Substitutions in a minibinder against a bacterial SRPBCC domain protein

The target is a bacterial protein containing an SRPBCC domain, and the binder is an 88-residue minibinder.

Target sequence: MPPKPEASPLRVRRSILIAATPERVWREFETQERMTRWWGAVTGSPEAGTSQGQWLDVYEPREGGAIRMSVNWDGARVSYGGTIKRLARAQELTFENDWIPNRGWKAPTYVTLRLTPALSGTLVELFHHGFERTGGDIATEHAGYEQGWGMTQLNALKALVDEAR

Starting binder sequence: MSAYLSFEEMLDFVKSKGVFDEVKDFLEKHVKNYGDRTFSYSRKELRAFMKKIRAKFPDDPEVRKKLALVIFILFFNPDERRKFLSEE

Here is the predicted structure of the unmutated complex.
């Protein structure tokens, strides 16, 4: 069982409120085709080697399934993701997160998407946690990913759900 | 195909393209300033170095791509970086 994000000494947290039920929001997690529309949001040009972008390569929505993303790194494709450790309908997706090519981490970190009912919809939280598992300097890893995670995925998810209303 | 470049492939590549000294000097300077723990803090410097060194190959997209991958590995993997810094 993956630990809760709150159990990590340091974590990255992003959140967004979406004016829909957790079940409606969760429909965007149910297949690769749906997930690609918000976790595969691409900006810039891969050919230039200076653009930002990522793609959802594999998403097998079950515990033990794979989730794998590509990132454009100045023209090279590098990859992150791993094994889905928890998939609880309308509640949680948690997956192991490591790099290919690897970064020398002793064990993967975790990424958690958590849905919580709210009065006016669903609070969706993104956590990157488990930096204590990598064998590296926890504060340094956390600071880098605090800088690196924005709102791209959560904004895209909200736009998709808002559009469909 | 394997997504990995072996250490020897990376070493041979940077030597064959005449950029070994520049890559080594960049990484040595960075390790001197930040050790292994702080590469996340120096992403601006990494981006500037990437732009500078890839500009040497303006007409070769495959070299530019492979260079980006090699620098990703050496910058972010301390084991590979330490092996590289031991080379002449």
């Amino acid at each position: 069982m993956p630990p809760k994000p709150e159990a990590s000494p340091l974590r990255v947290r992003r959140s967004i409120l979406i004016a829909a039920t957790p079940e409606r929001v969760w429909r965007e997690f149910e297949t690769q085709e749906r997930m690609t529309r918000w976790w595969g949001a691409v900006t810039g040009s891969p050919e230039a080697g200076t653009s930002q972008g990522q793609w959802l390569d594999v998403y097998e929505p079950r515990e033990g399934g794979a989730i794998r993303m590509s990132v454009n790194w100045d023209g090279a494709r590098v990859s992150y993701g791993g094994t889905i450790k928890r998939l609880a309908r309308a509640q949680e997706l948690t997956f192991e997160n490591d790099w290919i090519p690897n970064r020398g981490w002793k064990a993967p970190t975790y990424v958690t998407l958590r849905l919580t009912p709210a009065l006016s919809g669903t609070l969706v939280e993104l956590f990157h946690h488990g930096f204590e598992r990598t064998g590296g300097d926890i504060a340094t890893e956390h600071a880098g990913y605090e800088q690196g995670w924005g709102m791209t995925q959560l904004n895209a998810l909200k736009a998709l759900v808002d559009e469909a209303r | 195909m394997s997504a990995y470049l072996s250490f020897e492939e990376m070493l041979d590549f940077v030597k064959s393209k005449g950029v070994f000294d520049e890559v080594k000097d960049f990484l040595e300077k960075h390790v001197k300033n930040y050790g292994d723990r702080t590469f996340s803090y120096s992403r601006k410097e990494l981006r500037a170095f990437m732009k500078k060194i890839r500009a040497k190959f303006p007409d070769d997209p495959e070299v530019r791509k492979k260079l980006a991958l090699v620098i990703f590995i050496l910058f972010f993997n301390p084991d590979e970086r330490r092996k590289f810094l031991s080379e002449e």

The site on the target combines strand residues, including Trp73, Ala76, Val78, Trp99 and Ile100, with loops bearing Asp74, Gly75, Pro101, Asn102, Arg103 and Asp137. A helix alongside contributes Thr140, Glu141 and Gly144. The starting binder meets this surface with its third and fourth helices and several loop residues.

Every structure and outcome here is computed, not measured. Each candidate carries one or more substitutions in the binder and is compared with the template, the best design up to that point.

1. Against the starting template, Ile71Met is predicted to give a much better binder. Neither side chain at this fourth-helix position makes steady contact with the target. Elsewhere, binder Arg37 gains a salt bridge to target Asp137, and binder Ser40 a hydrogen bond to the backbone of target Thr140. The flexible methionine may help indirectly by adjusting the binder's own packing. This candidate becomes the template.

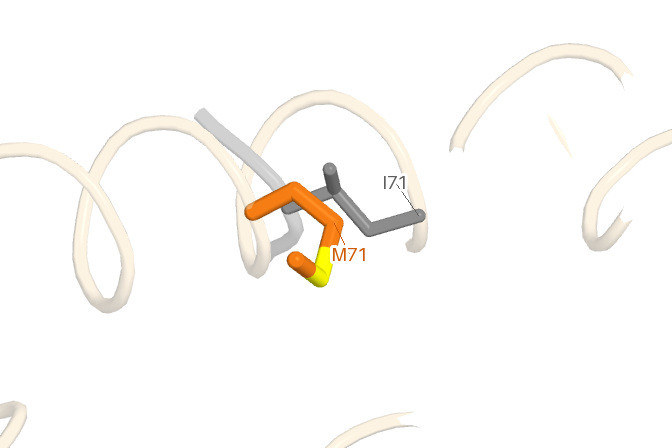
Ile71Met, with no target residue near enough to draw; close-ups show the old side chain in gray, the new one in orange and target residues in blue. The close-ups each come from a single predicted structure, whose polar contacts are dashed; only those that persist from model to model count as bonds in the text.

2. Carrying Arg43Ser, the modelled complex appears less stable than the template. The third-helix arginine only grazes target Gly144, and serine has no steady contact. Binder Tyr41 moves from target Thr140 to Trp73, while binder Ser40 loses its hydrogen bond and binder Tyr4 leaves target Pro101. The long side chain may help position the neighboring loop.

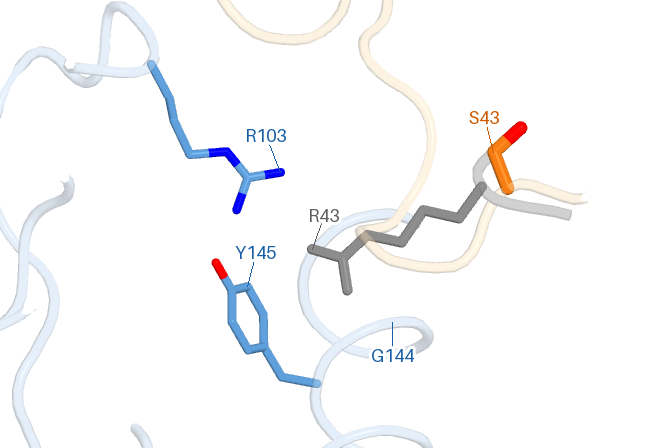
Arg43Ser beside target Arg103, Gly144 and Tyr145.

3. As a result of Ala68Val, much predicted affinity toward the target is lost. The fourth-helix alanine lies against target Asp74 and hydrogen-bonds through its backbone to target Trp73. Valine touches both, plus target Ala76, but that bond disappears, as does binder Met50's contact with Asp74. A branched side chain probably prevents the close approach the bond needs.

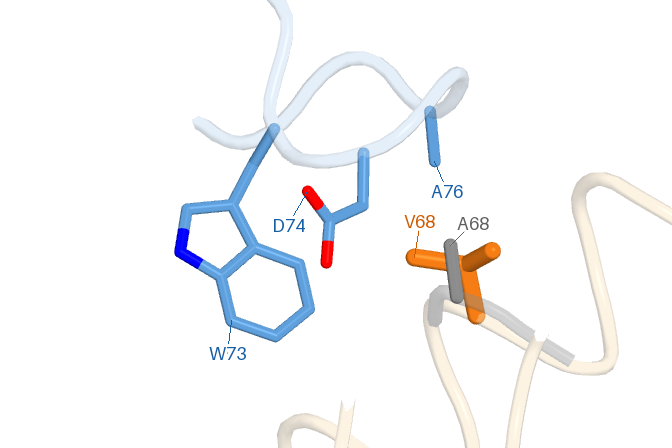
Ala68Val with target Trp73, Asp74 and Ala76.

4. Against the template, Phe72His is predicted to leave a poorer binder. From the fourth helix, phenylalanine reaches across target Trp73, Val78, Trp99, Pro101 and Arg103. Histidine keeps only Trp73 and Val78. On its own, the smaller, more polar ring seems to cover this largely hydrophobic patch less well.

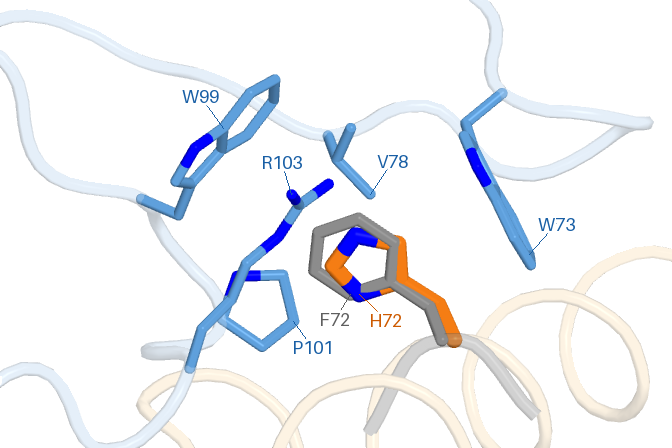
Phe72His among target Trp73, Val78, Trp99, Pro101 and Arg103.

5. Carrying Tyr4Leu + Ser40Ala + Pro78Ser, the modelled complex appears less stable than the template. Leucine preserves tyrosine's contacts with target Ile100 and Pro101. Alanine lacks the hydroxyl that can bond to target Thr140, and binder Tyr41 also leaves that residue. Serine in the fifth helix gives up proline's faint touch on target Arg103. The cost cannot be assigned to any one substitution.

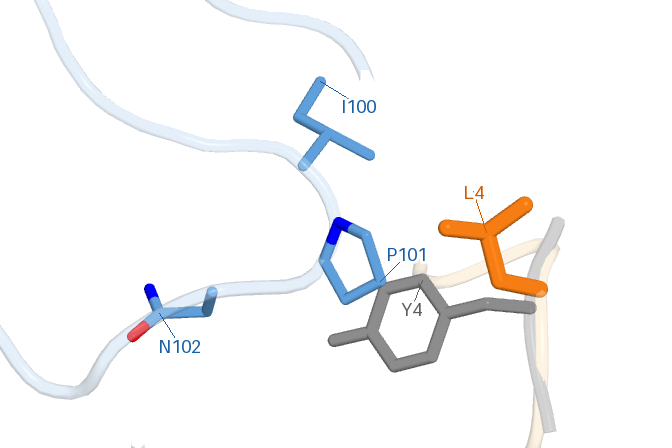
Tyr4Leu next to target Ile100, Pro101 and Asn102.

6. As a result of Phe76Ile, predicted affinity drops sharply. The fourth-helix phenylalanine rests against target Trp73 and Arg103, whereas isoleucine meets Trp99 and Arg103. The binder shifts, losing the Arg37 salt bridge and Ser40 hydrogen bond on its loop. A flat aromatic ring probably fits against tryptophan and arginine in a way a branched chain cannot.

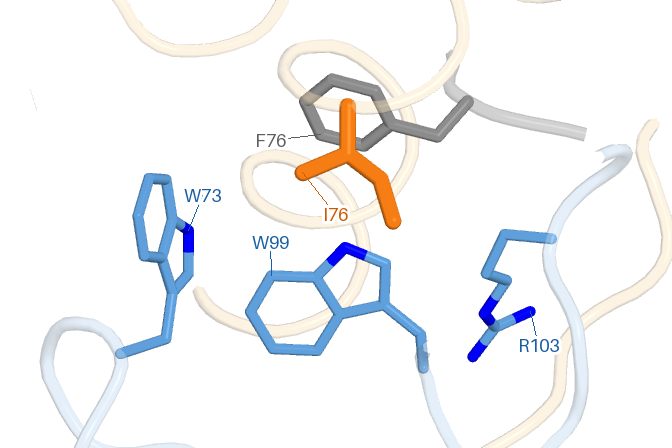
Phe76Ile with target Trp73, Trp99 and Arg103.

7. Against the template, Arg37Ser + Phe39Tyr + Phe72His is predicted to give a much poorer binder. Serine gives up the salt bridge to target Asp137, while tyrosine gains contact with target Thr140. Histidine hydrogen-bonds to target Trp73 and Arg103 but again misses Trp99 and Pro101. Binder Ala68 and Ser40 lose their hydrogen bonds, and the new polar contacts apparently fail to offset the combined losses.

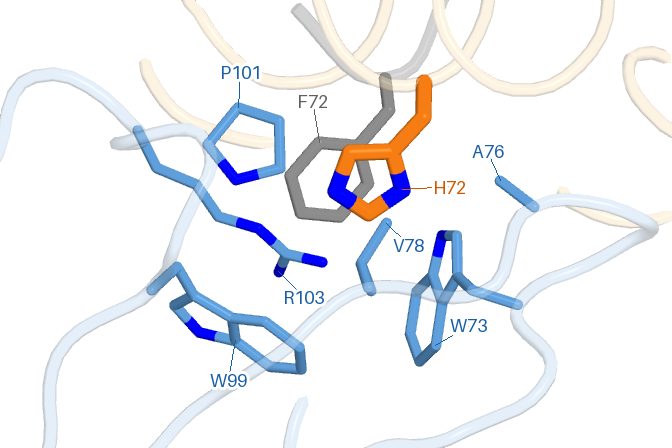
Phe72His, from the triple substitution, with target Trp73, Val78, Trp99, Pro101 and Arg103.

8. Carrying Thr38Ser + Arg47Gln + Arg54Asn, the modelled complex appears about as stable as the template, which is retained. The loop threonine's hydrogen bond to target Glu141 fades to a light touch with serine. In the third helix, glutamine drops the salt bridge to target Asp74, while asparagine hydrogen-bonds to that aspartate in place of Arg54's bond to its backbone. A neutral hydrogen-bond donor may be partner enough for this acid.

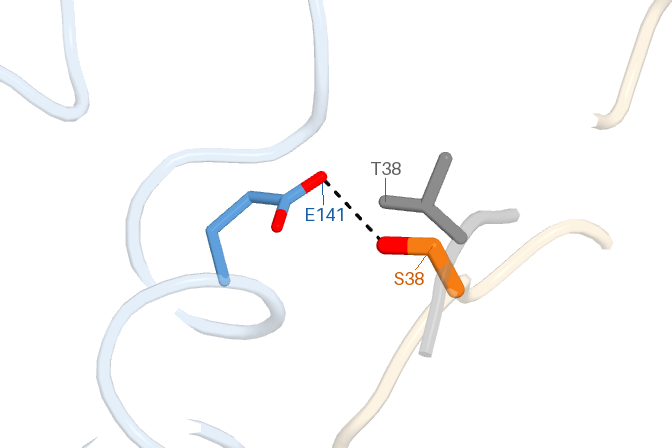
Thr38Ser near target Glu141, with the old binder overlaid on the new pose.

9. As a result of Tyr4Gln, predicted affinity is neither gained nor lost. Tyrosine in this loop near the binder's N-terminus covers target Ile100 and Pro101, and glutamine keeps only Pro101. The aromatic ring therefore seems to contribute little. The template keeps its tyrosine.

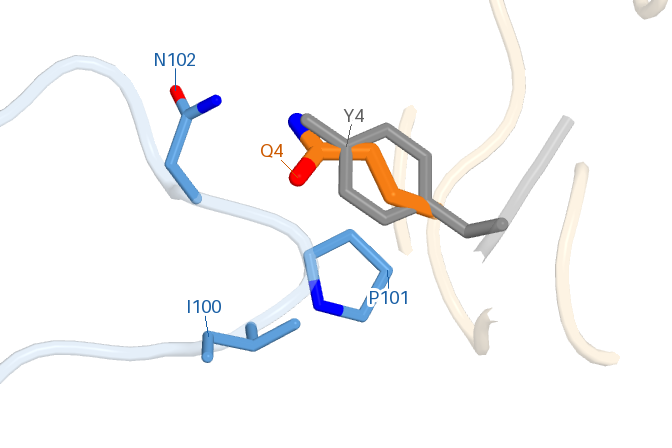
Tyr4Gln beside target Ile100, Pro101 and Asn102.

10. Against the template, Leu69Tyr is predicted to leave a poorer binder. The fourth-helix leucine touches target Pro101, and tyrosine extends to target Ala76 and Val78 as well. However, binder Tyr4 loses its hold on target Ile100 and Pro101. The bulky ring may crowd this edge of the interface.

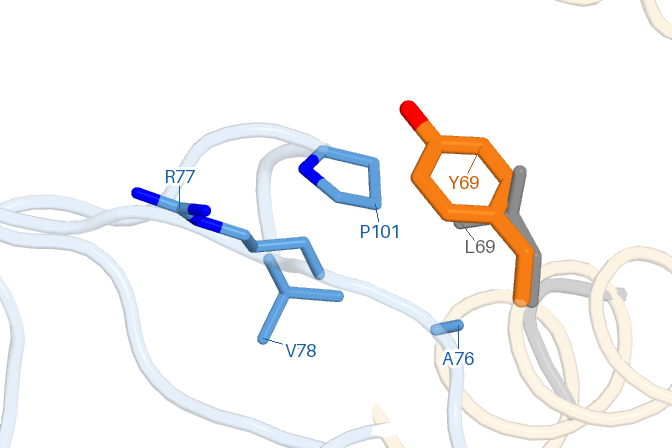
Leu69Tyr with target Ala76, Arg77, Val78 and Pro101.

11. Carrying Arg37Val, the modelled complex appears less stable than the template. The loop arginine pairs with target Asp137, but short, uncharged valine has no steady partner. Binder Tyr41 also leaves target Thr140. The salt bridge plausibly helps secure this loop in the current template.

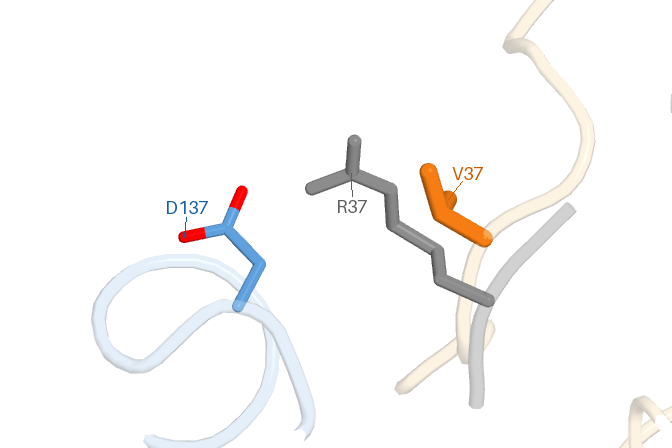
Arg37Val opposite target Asp137.

12. As a result of Arg54Lys + Phe72His + Phe76Tyr, predicted affinity is essentially unchanged, and the template stays. Lysine keeps the bond to the backbone of target Asp74 and adds a salt bridge. Tyrosine preserves the aromatic contact with target Trp73 and Arg103. Histidine again covers less of the hydrophobic patch, though it hydrogen-bonds to Arg103. Binder Ala68 loses its backbone bond, while binder Phe39 gains target Gly144 and Tyr145. Since Phe72His alone is unfavorable, its companions appear to compensate.

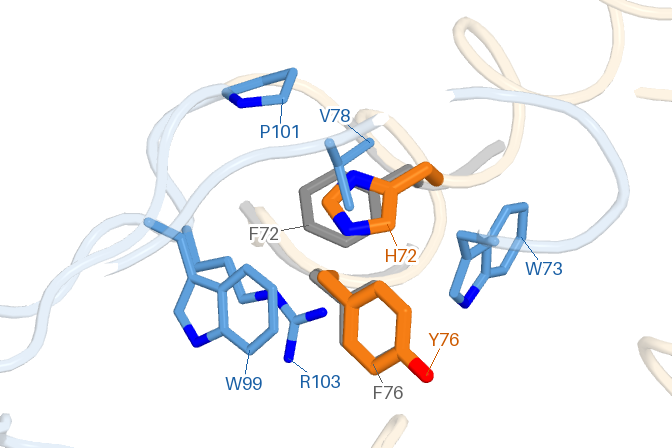
Phe72His and Phe76Tyr with target Trp73, Val78, Trp99, Pro101 and Arg103.

13. Against the template, Tyr41Lys + Arg47Lys + Leu69Gln is predicted to give a poorer binder. Lys47 retains the salt bridge to target Asp74. Lys41 loses tyrosine's contact with target Thr140, and Gln69 trades leucine's contact with target Pro101 for a brush against Ala76. Either loss of nonpolar contact could be responsible.

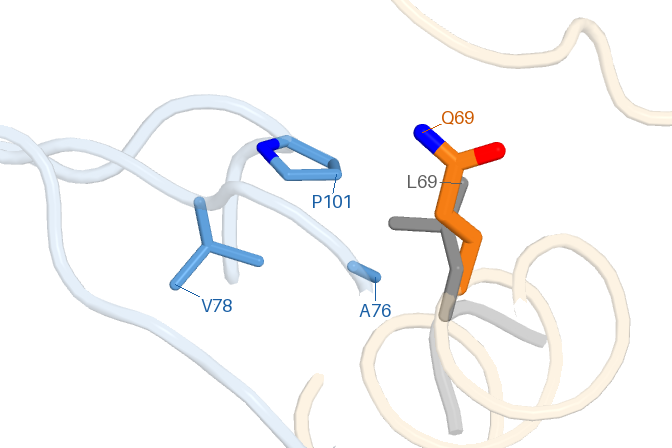
Leu69Gln near target Ala76, Val78 and Pro101.

14. Carrying Tyr4Asn + Leu46Tyr + Leu69Val, the modelled complex appears more stable than the template. Asparagine keeps only target Ile100, and valine just skims target Ala76 and Pro101. In the third helix, Tyr46 retains leucine's contact with target Trp73 and also lies against and hydrogen-bonds to target Asp74. Binder Tyr41 and Phe75 join in around Trp73, while the Arg37, Ser40 and Tyr41 links to target Asp137 and Thr140 lapse. Enclosing the tryptophan may outweigh those losses, though no single substitution can be credited. All three pass into the new template.

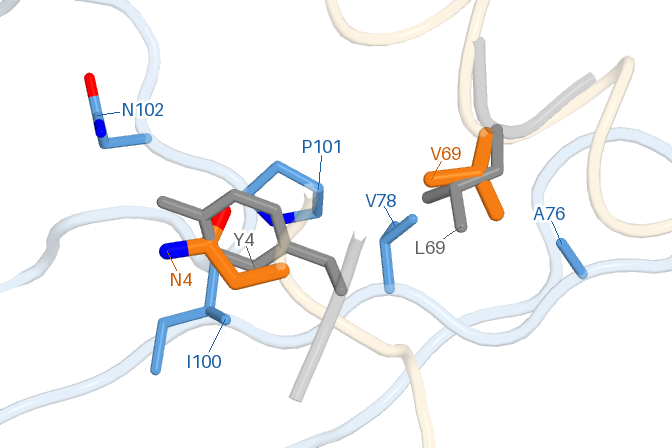
Tyr4Asn and Leu69Val with target Ala76, Val78, Ile100, Pro101 and Asn102.

15. As a result of Lys65Ser, much predicted affinity is lost. The fourth-helix lysine lies against target Ala76, whereas serine makes no steady contact. Binder Tyr41 and Tyr46 leave target Trp73, and new salt bridges from binder Arg43 and Arg47 to target Asp74 do not make up the difference. Lysine's long hydrocarbon stem may help seat the binder.

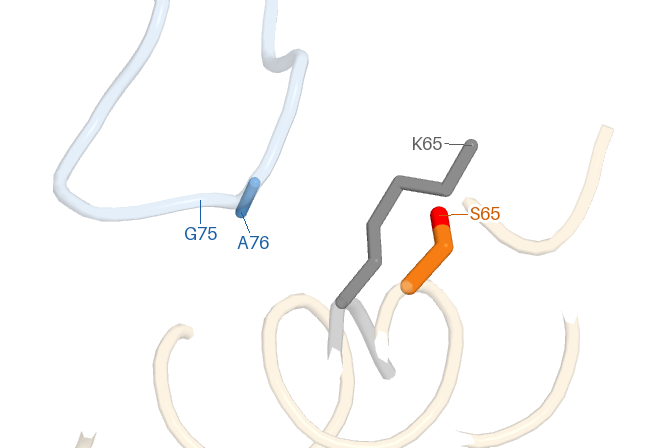
Lys65Ser beside target Gly75 and Ala76.

16. Against the template, Phe13Val is predicted to leave a poorer binder. Neither side chain at this first-helix position steadily touches the target. The binder's N-terminus gains contacts with target Arg77, Ser79 and Pro101, but binder Tyr41 leaves target Trp73, and binder Tyr46 and Arg54 lose some of their grip on target Asp74. Removing the large ring may disturb the fold that supports them.

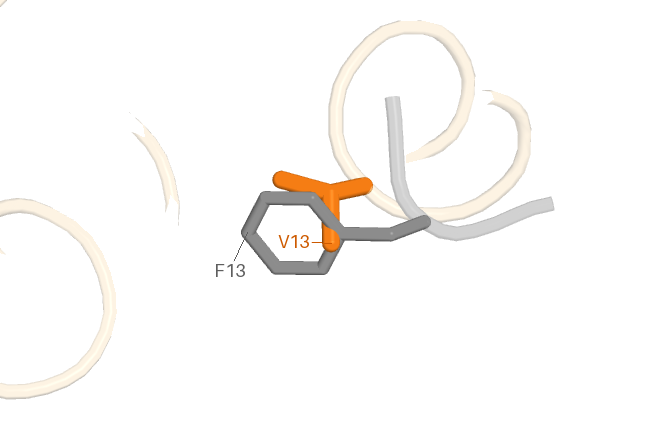
Phe13Val, with no target residue near enough to draw.

17. Carrying Ala68Ile, the modelled complex appears far less stable than the template. Alanine fits closely against target Trp73 and Asp74, but with isoleucine the binder cannot be placed reliably, so its contacts are unknown. Together with Ala68Val, this suggests there is little room for a branched side chain.

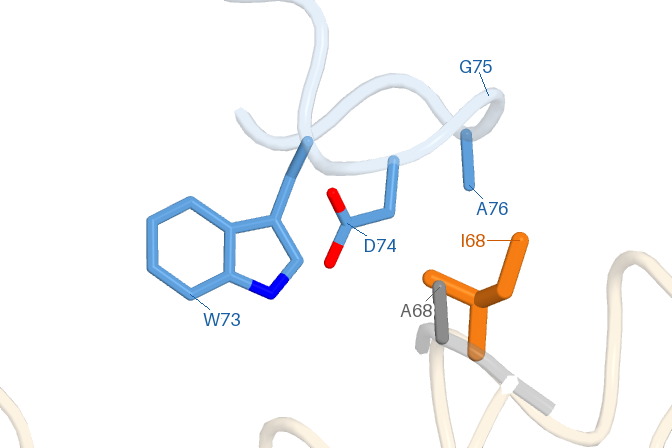
Ala68Ile with target Trp73, Asp74, Gly75 and Ala76.

18. As a result of Ser40Gly, predicted affinity is neither gained nor lost. In this template the loop serine only brushes target Thr140, and glycine makes no steady contact. With the earlier hydrogen bond already gone, there seems little to lose. The template keeps its serine.

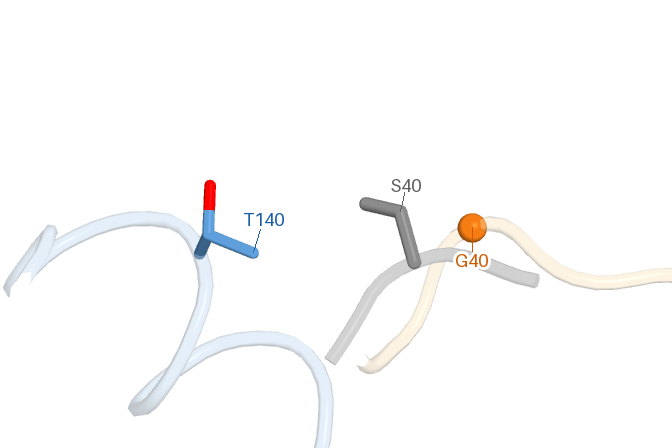
Ser40Gly near target Thr140.

The best design overall is candidate 14, which carries Tyr4Asn + Leu46Tyr + Leu69Val + Ile71Met. It is predicted to bind far better than the starting design, and its interface is modelled with confidence.

Final binder sequence: MSANLSFEEMLDFVKSKGVFDEVKDFLEKHVKNYGDRTFSYSRKEYRAFMKKIRAKFPDDPEVRKKLAVVMFILFFNPDERRKFLSEE

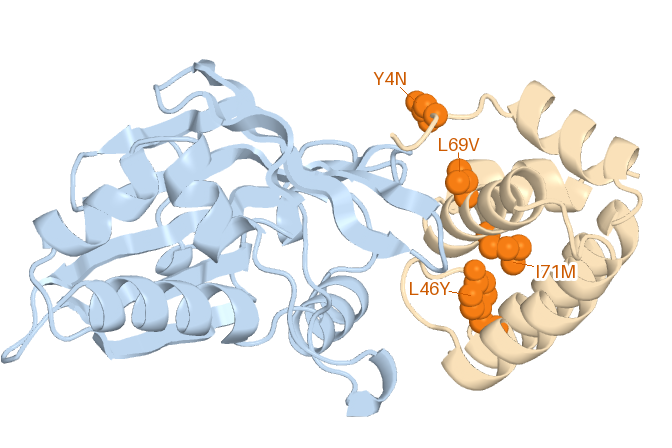
The whole final complex, with the target pale blue, the binder pale orange and the side chains that differ from the start as orange spheres.

The predictions favor a binder that surrounds target Trp73 with aromatic rings, here binder Tyr41, Tyr46, Phe72, Phe75 and Phe76. Phenylalanine is preferred at binder position 72, where it also spans target Val78, Trp99, Pro101 and Arg103, and position 76 appears to need an aromatic ring. Binder position 68 favors a small alanine, whose backbone can approach Trp73, and position 65 favors the long lysine against target Ala76.

Around this center, target Asp74 is served by hydrogen-bond donors at binder positions 46 and 54. Binder Ile73 against target Pro101 and binder Asn77 bonded to target Asn102 persist from start to finish, though neither is varied. Away from the interface, the predictions favor Met71 and Phe13 in the binder. Its positions 4 and 40 look more tolerant, and the Arg37 salt bridge helps the earlier template but is absent from the final one.

The changes to avoid are branched side chains at binder positions 68 and 76, tyrosine at 69, histidine alone at 72, and shortening Arg43 or Lys65 to serine. Extra contacts or salt bridges bring no predicted gain in the candidates where the fit around target Trp73 suffers.